# Designing a minibinder against a DUF2521 family protein

The target is a DUF2521 family protein from Bacillaceae, and the sequence used here may be one domain of it.

Target sequence: MGVIFTFKEKRRQKQMIFEKRALRELSLESLRASISRFLKEQPIKNRSIESIMEDYFLESAIESYLLGARYSKFSYYGEQVDAIRNRSLEEEKHLVNHLYHYFYFAGGLEDAANKQEVIYEKCKGFVETWWREGFHKGERRYKLRLIR

The site is largely helical, with hydrophobic side chains set among charged ones. The binder is a helical miniprotein of 76 residues.

Starting binder: MSRKDLKLELRVYKIMARRFIRHFADAHDDGKLEKMKEIESNLDNMDDYIDSSDNLDEVDDRVLDLLRLFDDILLD

Predicted complex (target, then binder):
Amino acid sequence: MGVIFTFKEKRRQKQMIFEKRALRELSLESLRASISRFLKEQPIKNRSIESIMEDYFLESAIESYLLGARYSKFSYYGEQVDAIRNRSLEEEKHLVNHLYHYFYFAGGLEDAANKQEVIYEKCKGFVETWWREGFHKGERRYKLRLIR
Amino acid sequence: MSRKDLKLELRVYKIMARRFIRHFADAHDDGKLEKMKEIESNLDNMDDYIDSSDNLDEVDDRVLDLLRLFDDILLD
């Protein structure tokens, strides 16, 4: 009982330390540019709704980034990035669906099914972009440790 | 650091606080959960302070102080 709780507590602590370090390495410039580009392509009329959407995109970018960073350890084991990404597909799908859901309600999806599909693909691309950014940052950390 | 950069950085740290709140809630660690909620509340209050402050170096120092509290909670 006590040994099991101590083991889980240390794993949780390691996870939170990992997330804090990964987020300290996140490029604020890239984050701002990525969100600005998305909103320029899918403009929102109401400024109050635009601010809320920015928060959802920030949260999505950070969760995607942390997911990619967490999976970067498999690169250390010799796996190729595309194979590693296949391991995270269900978790990525969840993030894409979550972002699309927020954008649908807050972004004011107008009407046609064609626009829904285009918007979903843009959300998928946004999540992939940040997954790959986190993966690359995580890869650099493991590479530096190996060189040492 | 610009006012816009400070606000973006603050929003990132608020998201980190929410993730830690989730971790401590899932672990049923009520003590650390309450400390982290206090940090999140302080980060929320910083938005208005950033908008009204003439001294952005002082604001940046206060954000750094809050970040040290993350470390204190994690290492406790």
């Amino acid at each position: 009982m006590g040994v099991i709780f101590t083991f889980k507590e240390k794993r949780r602590q390691k996870q939170m330390i990992f997330e804090k370090r990964a987020l300290r390495e996140l490029s604020l410039e890239s984050l701002r540019a990525s969100i600005s580009r998305f909103l320029k392509e899918q403009p929102i009329k109401n400024r109050s709704i635009e601010s809320i959407m920015e928060d959802y995109f920030l949260e999505s970018a950070i969760e995607s980034y942390l997911l990619g960073a967490r999976y970067s350890k498999f690169s250390y084991y010799g796996e190729q990035v595309d194979a590693i990404r296949n391991r995270s597909l269900e978790e990525e799908k969840h993030l894409v669906n979550h972002l699309y859901h927020y954008f649908y309600f807050a972004g004011g999806l107008e009407d046609a099914a064609n626009k829904q599909e285009v918007i979903y693909e843009k959300c998928k691309g946004f999540v992939e972009t940040w997954w790959r950014e986190g993966f690359h940052k995580g890869e650099r950390r493991y590479k530096l440790r190996l060189i040492r | 650091m610009s006012r816009k950069d400070l606000k973006l950085e603050l929003r990132v740290y608020k998201i980190m606080a929410r993730r830690f709140i989730r971790h401590f809630a899932d672990a049923h660690d009520d003590g650390k959960l309450e400390k982290m909620k206090e940090i999140e509340s302080n980060l929320d209050n910083m938005d208005d302070y950033i908008d009204s402050s003439d001294n952005l170096d002082e604001v940046d120092d206060r954000v750094l102080d809050l970040l040290r509290l993350f470390d204190d909670i994690l290492l406790d």

Binder helix 1 lies across target M16, L23, L28, L58 and I62 and forms salt bridges with nearby residues, including target R32 and D55. Helix 3 meets the target around Q13, I17 and K20.

Every structure here, and every gain, loss or lack of change, is a computational estimate rather than a measurement. Each trial makes one substitution in the template, meaning the best design so far, and is judged against it.

## Both ends of helix 1

Trial 1 makes F24K, replacing a binder ring that rests against target M16. As a result, much of the predicted affinity toward the target is lost. The lysine forms a salt bridge with target E9 but gives up the M16 contact, and binder A27 parts from target R12. An exposed ion pair is probably poor compensation for hydrophobic cover over a methionine.

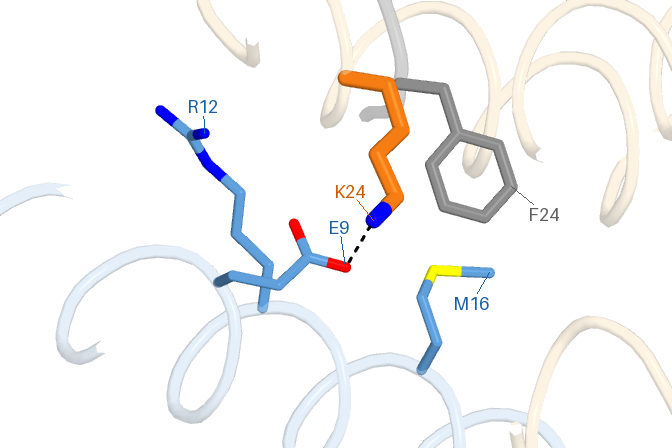
F24K with target E9, R12 and M16; in the close-ups, the old side chain is gray, the new one orange and the target's residues blue. In every panel, a dashed line is a polar contact in that particular model; only those that persist from model to model count as bonds in the text.

Trial 2 makes D5E, lengthening the binder acid that pairs with target R32. Modelled binding deteriorates. The glutamate keeps the salt bridge, so the contacts do not explain the decline, though a more flexible side chain may cost more to hold in place.

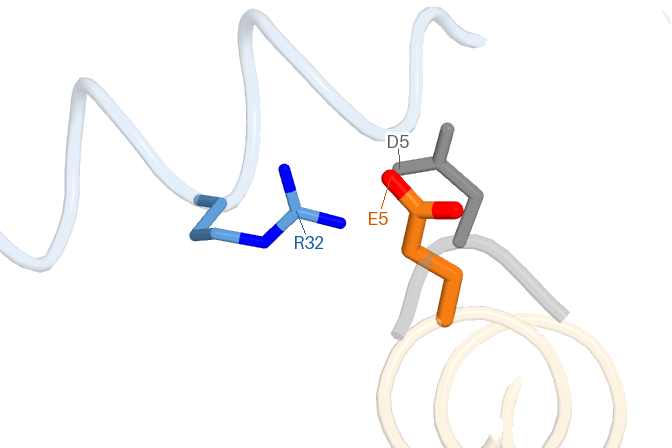
D5E with target R32.

Trial 3 makes E9L, where the binder's glutamate leans on target L28. Predicted affinity decreases. Leucine touches the same residue, while contacts shift elsewhere: binder D71 gains a salt bridge with target R24, and binder F70 leaves target K20. No clear cause emerges, but matching a target leucine with another leucine is not enough here.

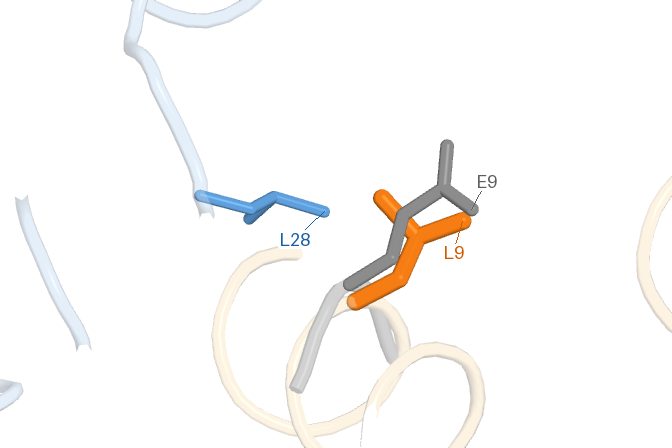
E9L with target L28.

## The end of helix 3 and the binder's middle helix

Trial 4 makes L75M at a binder position that only grazes target Q13. Computed affinity is neither gained nor lost. Methionine makes the same faint contact, suggesting that this edge position accepts either nonpolar side chain. The template keeps leucine.

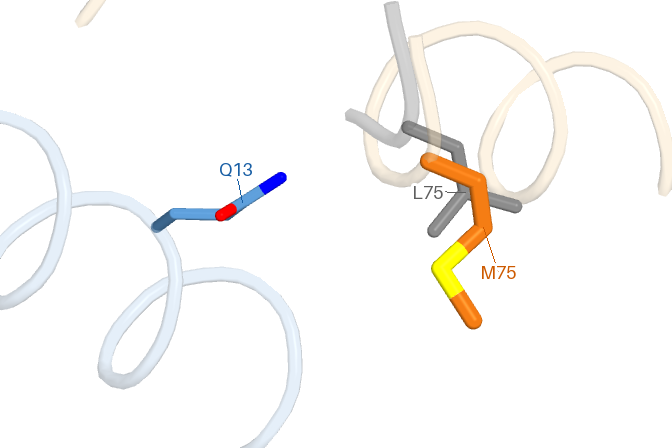
L75M with target Q13.

Trial 5 makes M46F in helix 2, where the binder's methionine has no consistent contact with the target. Predicted binding improves. The phenylalanine also stays clear of the target, but binder L8 now reaches target L31 and binder V12 reaches target L23, while binder R11 loses its salt bridge to target E54. The effect is presumably indirect: the ring may alter the binder's own packing and seat helix 1 better on the hydrophobic surface. M46F enters the template.

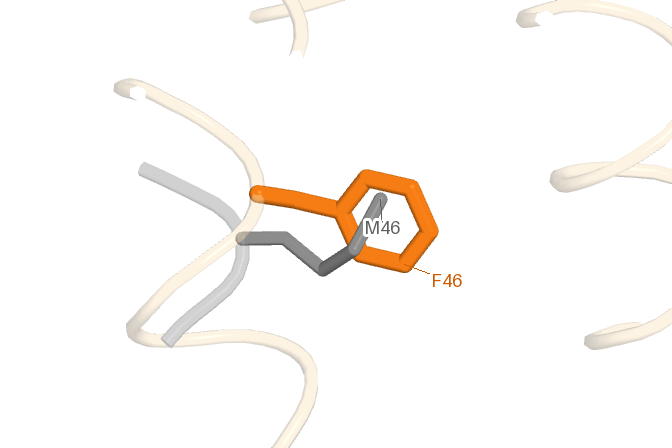
M46F, with no target residue close enough to be drawn.

## Around target M16

Trial 6 makes H23F, replacing a binder histidine that lies against target R12 and M16. Predicted affinity holds. The new ring keeps M16 and exchanges R12 for target Q15 and E19, apparently an even trade. Histidine stays in the template.

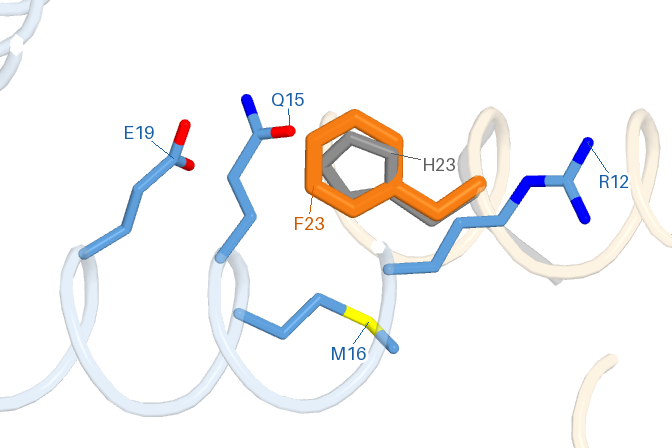
H23F with target R12, Q15, M16 and E19.

Trial 7 makes L74Y. This binder leucine contacts target M16 and I17 and has a backbone hydrogen bond to target Q13. The substitution brings a large loss of modelled affinity. Tyrosine abandons those partners for target K20, where it packs and makes a backbone hydrogen bond. The contacts with target L31 and L23 that came with M46F also disappear. The larger ring probably cannot fit the leucine's place and shifts the binder, a cost that new salt bridges elsewhere do not recover.

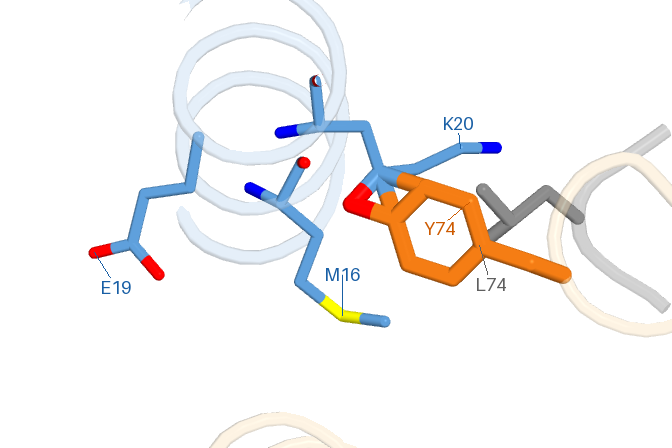
L74Y with target M16, E19 and K20, the old binder laid onto the new pose.

Trial 8 makes F24L, returning to the binder ring beside target M16. Computed binding remains comparable. Leucine preserves the M16 contact, and binder R22 gains a salt bridge with target E63. Taken with F24K, this suggests that the position needs a hydrophobic side chain, though not necessarily an aromatic one. The template retains phenylalanine.

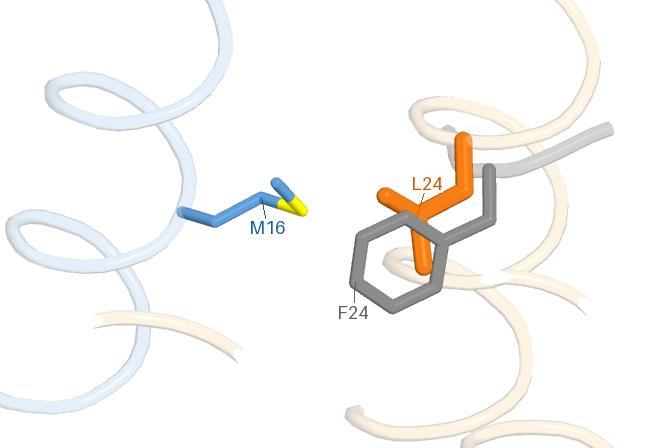
F24L with target M16.

Trial 9 makes F20I, changing another binder phenylalanine that sits on target M16. Predicted affinity decreases sharply. Isoleucine still touches M16, but binder R19 now lies close to the like-charged target R70. That repulsion may contribute, and a smaller, beta-branched side chain may fill the space less well than the flat ring.

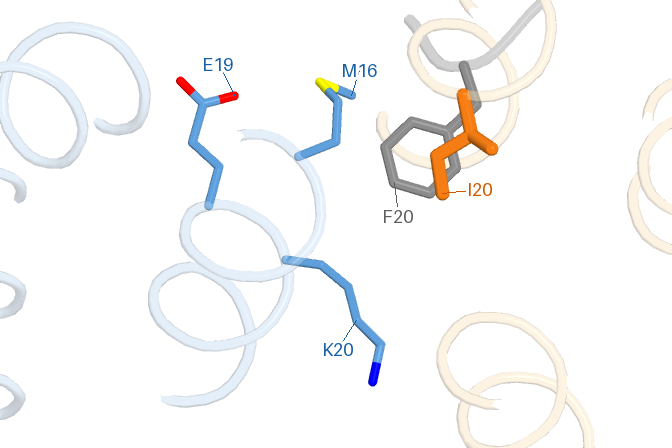
F20I with target M16, E19 and K20.

## Near target D55 and L58

Trial 10 makes R11K. The binder's arginine forms a salt bridge with target D55 and lies along target L58. Modelled affinity is neither gained nor lost. Lysine does both jobs, as might be expected of another long side chain with a positive tip. The template keeps arginine.

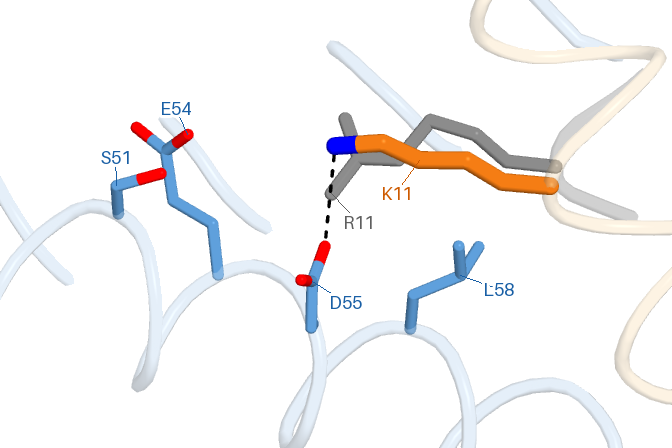
R11K with target S51, E54, D55 and L58.

Trial 11 makes R11N, putting a short, neutral amide in place of that same partner of target D55 and L58. Predicted binding deteriorates. Asparagine still touches L58, but the salt bridge is gone. Since lysine is tolerated, the likely requirement is a positive charge that can reach D55.

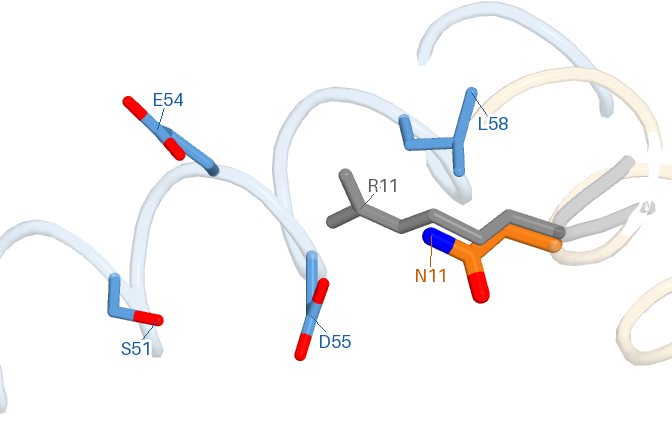
R11N with target S51, E54, D55 and L58.

## The rim from target K8 to I17

Trial 12 makes L75K, where the binder's leucine in the current template brushes target Q13 and I17. Computed affinity decreases. Lysine keeps only the faint Q13 contact. Given the neutral result with methionine, nonpolar character seems useful here, although such light contacts make that explanation tentative.

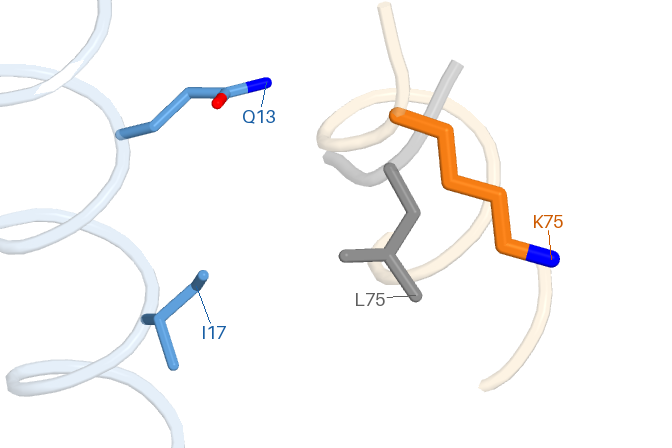
L75K with target Q13 and I17.

Trial 13 makes A27L, enlarging a binder alanine that touches target R12. As a result, affinity toward the target is gained in the prediction. Leucine extends across target K8, E9 and R12, and salt bridges form from binder D26 to target R12 and from binder R22 to target E63. Charged side chains have nonpolar stems, and the leucine probably benefits by covering them. The R22 bridge is a less convincing cause, since it also appears with F24L without a benefit. A27L joins M46F in the template.

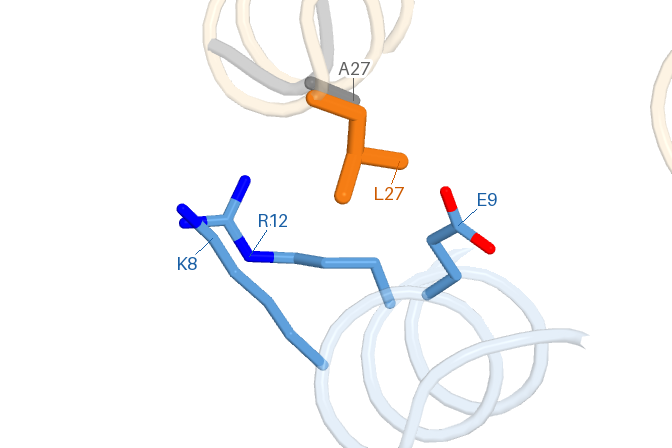
A27L with target K8, E9 and R12.

## From target L23 to R32

Trial 14 makes L8F at a binder leucine nestled among target L28, L31, R32 and L58. Predicted binding deteriorates greatly. The ring reaches target I35 but loses L28. Binder V12 also moves from target L23 and I62 to L28 and L31, and binder R11 leaves target L58. The extra bulk appears to push helix 1 out of its former seat.

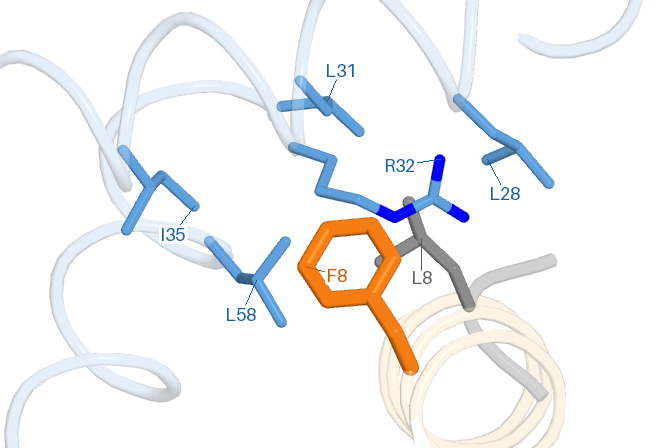
L8F with target L28, L31, R32, I35 and L58.

Trial 15 makes V12M, replacing the binder valine that fits against target L23 and I62. Modelled affinity decreases steeply. Methionine keeps both contacts and adds target L28, so lost contacts cannot account for the result. A long, flexible side chain may crowd a space better suited to a compact one.

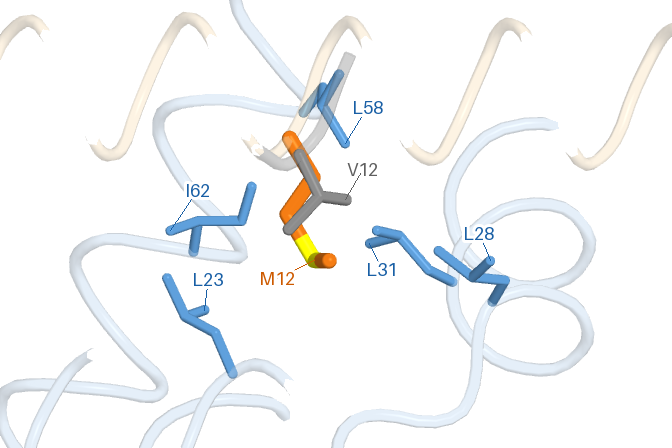
V12M with target L23, L28, L31, L58 and I62.

Trial 16 makes K4Q. The binder's lysine touches target R32 and has a backbone hydrogen bond to it, while also bringing a like charge close. Predicted affinity holds. Glutamine has no lasting contact with the target, so relief from repulsion may offset the interactions given up. The template keeps lysine.

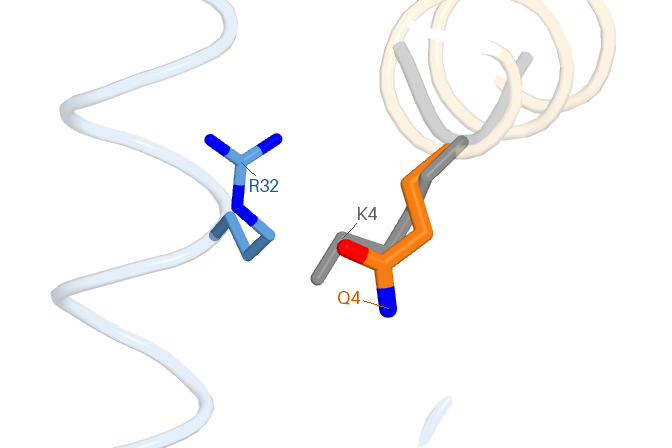
K4Q with target R32.

## The resulting complex

The best design overall is the starting binder with A27L/M46F. It is predicted to bind better than the start, and its interface is modelled with confidence.

Final binder: MSRKDLKLELRVYKIMARRFIRHFADLHDDGKLEKMKEIESNLDNFDDYIDSSDNLDEVDDRVLDLLRLFDDILLD

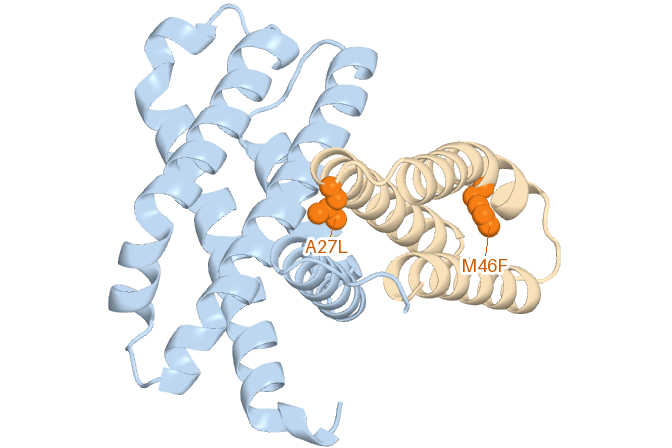
The whole final complex, with the target pale blue, the binder pale orange and the A27L/M46F side chains as orange spheres.

## What this target wants from a binder

The predictions favor closely fitted hydrophobic side chains at two patches. On the surface formed by target L23, L28, L31, L58 and I62, they prefer leucine at binder position 8 and valine at 12 to the larger residues tried. Around target M16 and I17, they prefer phenylalanine at binder position 20 and leucine at 74. Binder position 24 accepts phenylalanine or leucine, and 23 accepts histidine or phenylalanine.

At the edges, the predictions favor arginine or lysine at binder position 11 to meet target D55, aspartate at 5 to meet target R32, and glutamate over leucine at 9. Leucine at binder position 27 covers the stems of target K8, E9 and R12, while 75 takes leucine or methionine. Away from the interface, phenylalanine at binder position 46 is favored, probably for how it supports the binding face.

The changes to avoid, on these predictions, are extra bulk at binder positions 8, 12 and 74, isoleucine in place of the ring at 20, lysine at 24 or 75, and loss of the positive charge at 11. A new contact or salt bridge is no guarantee of better modelled binding, especially when it displaces existing hydrophobic packing.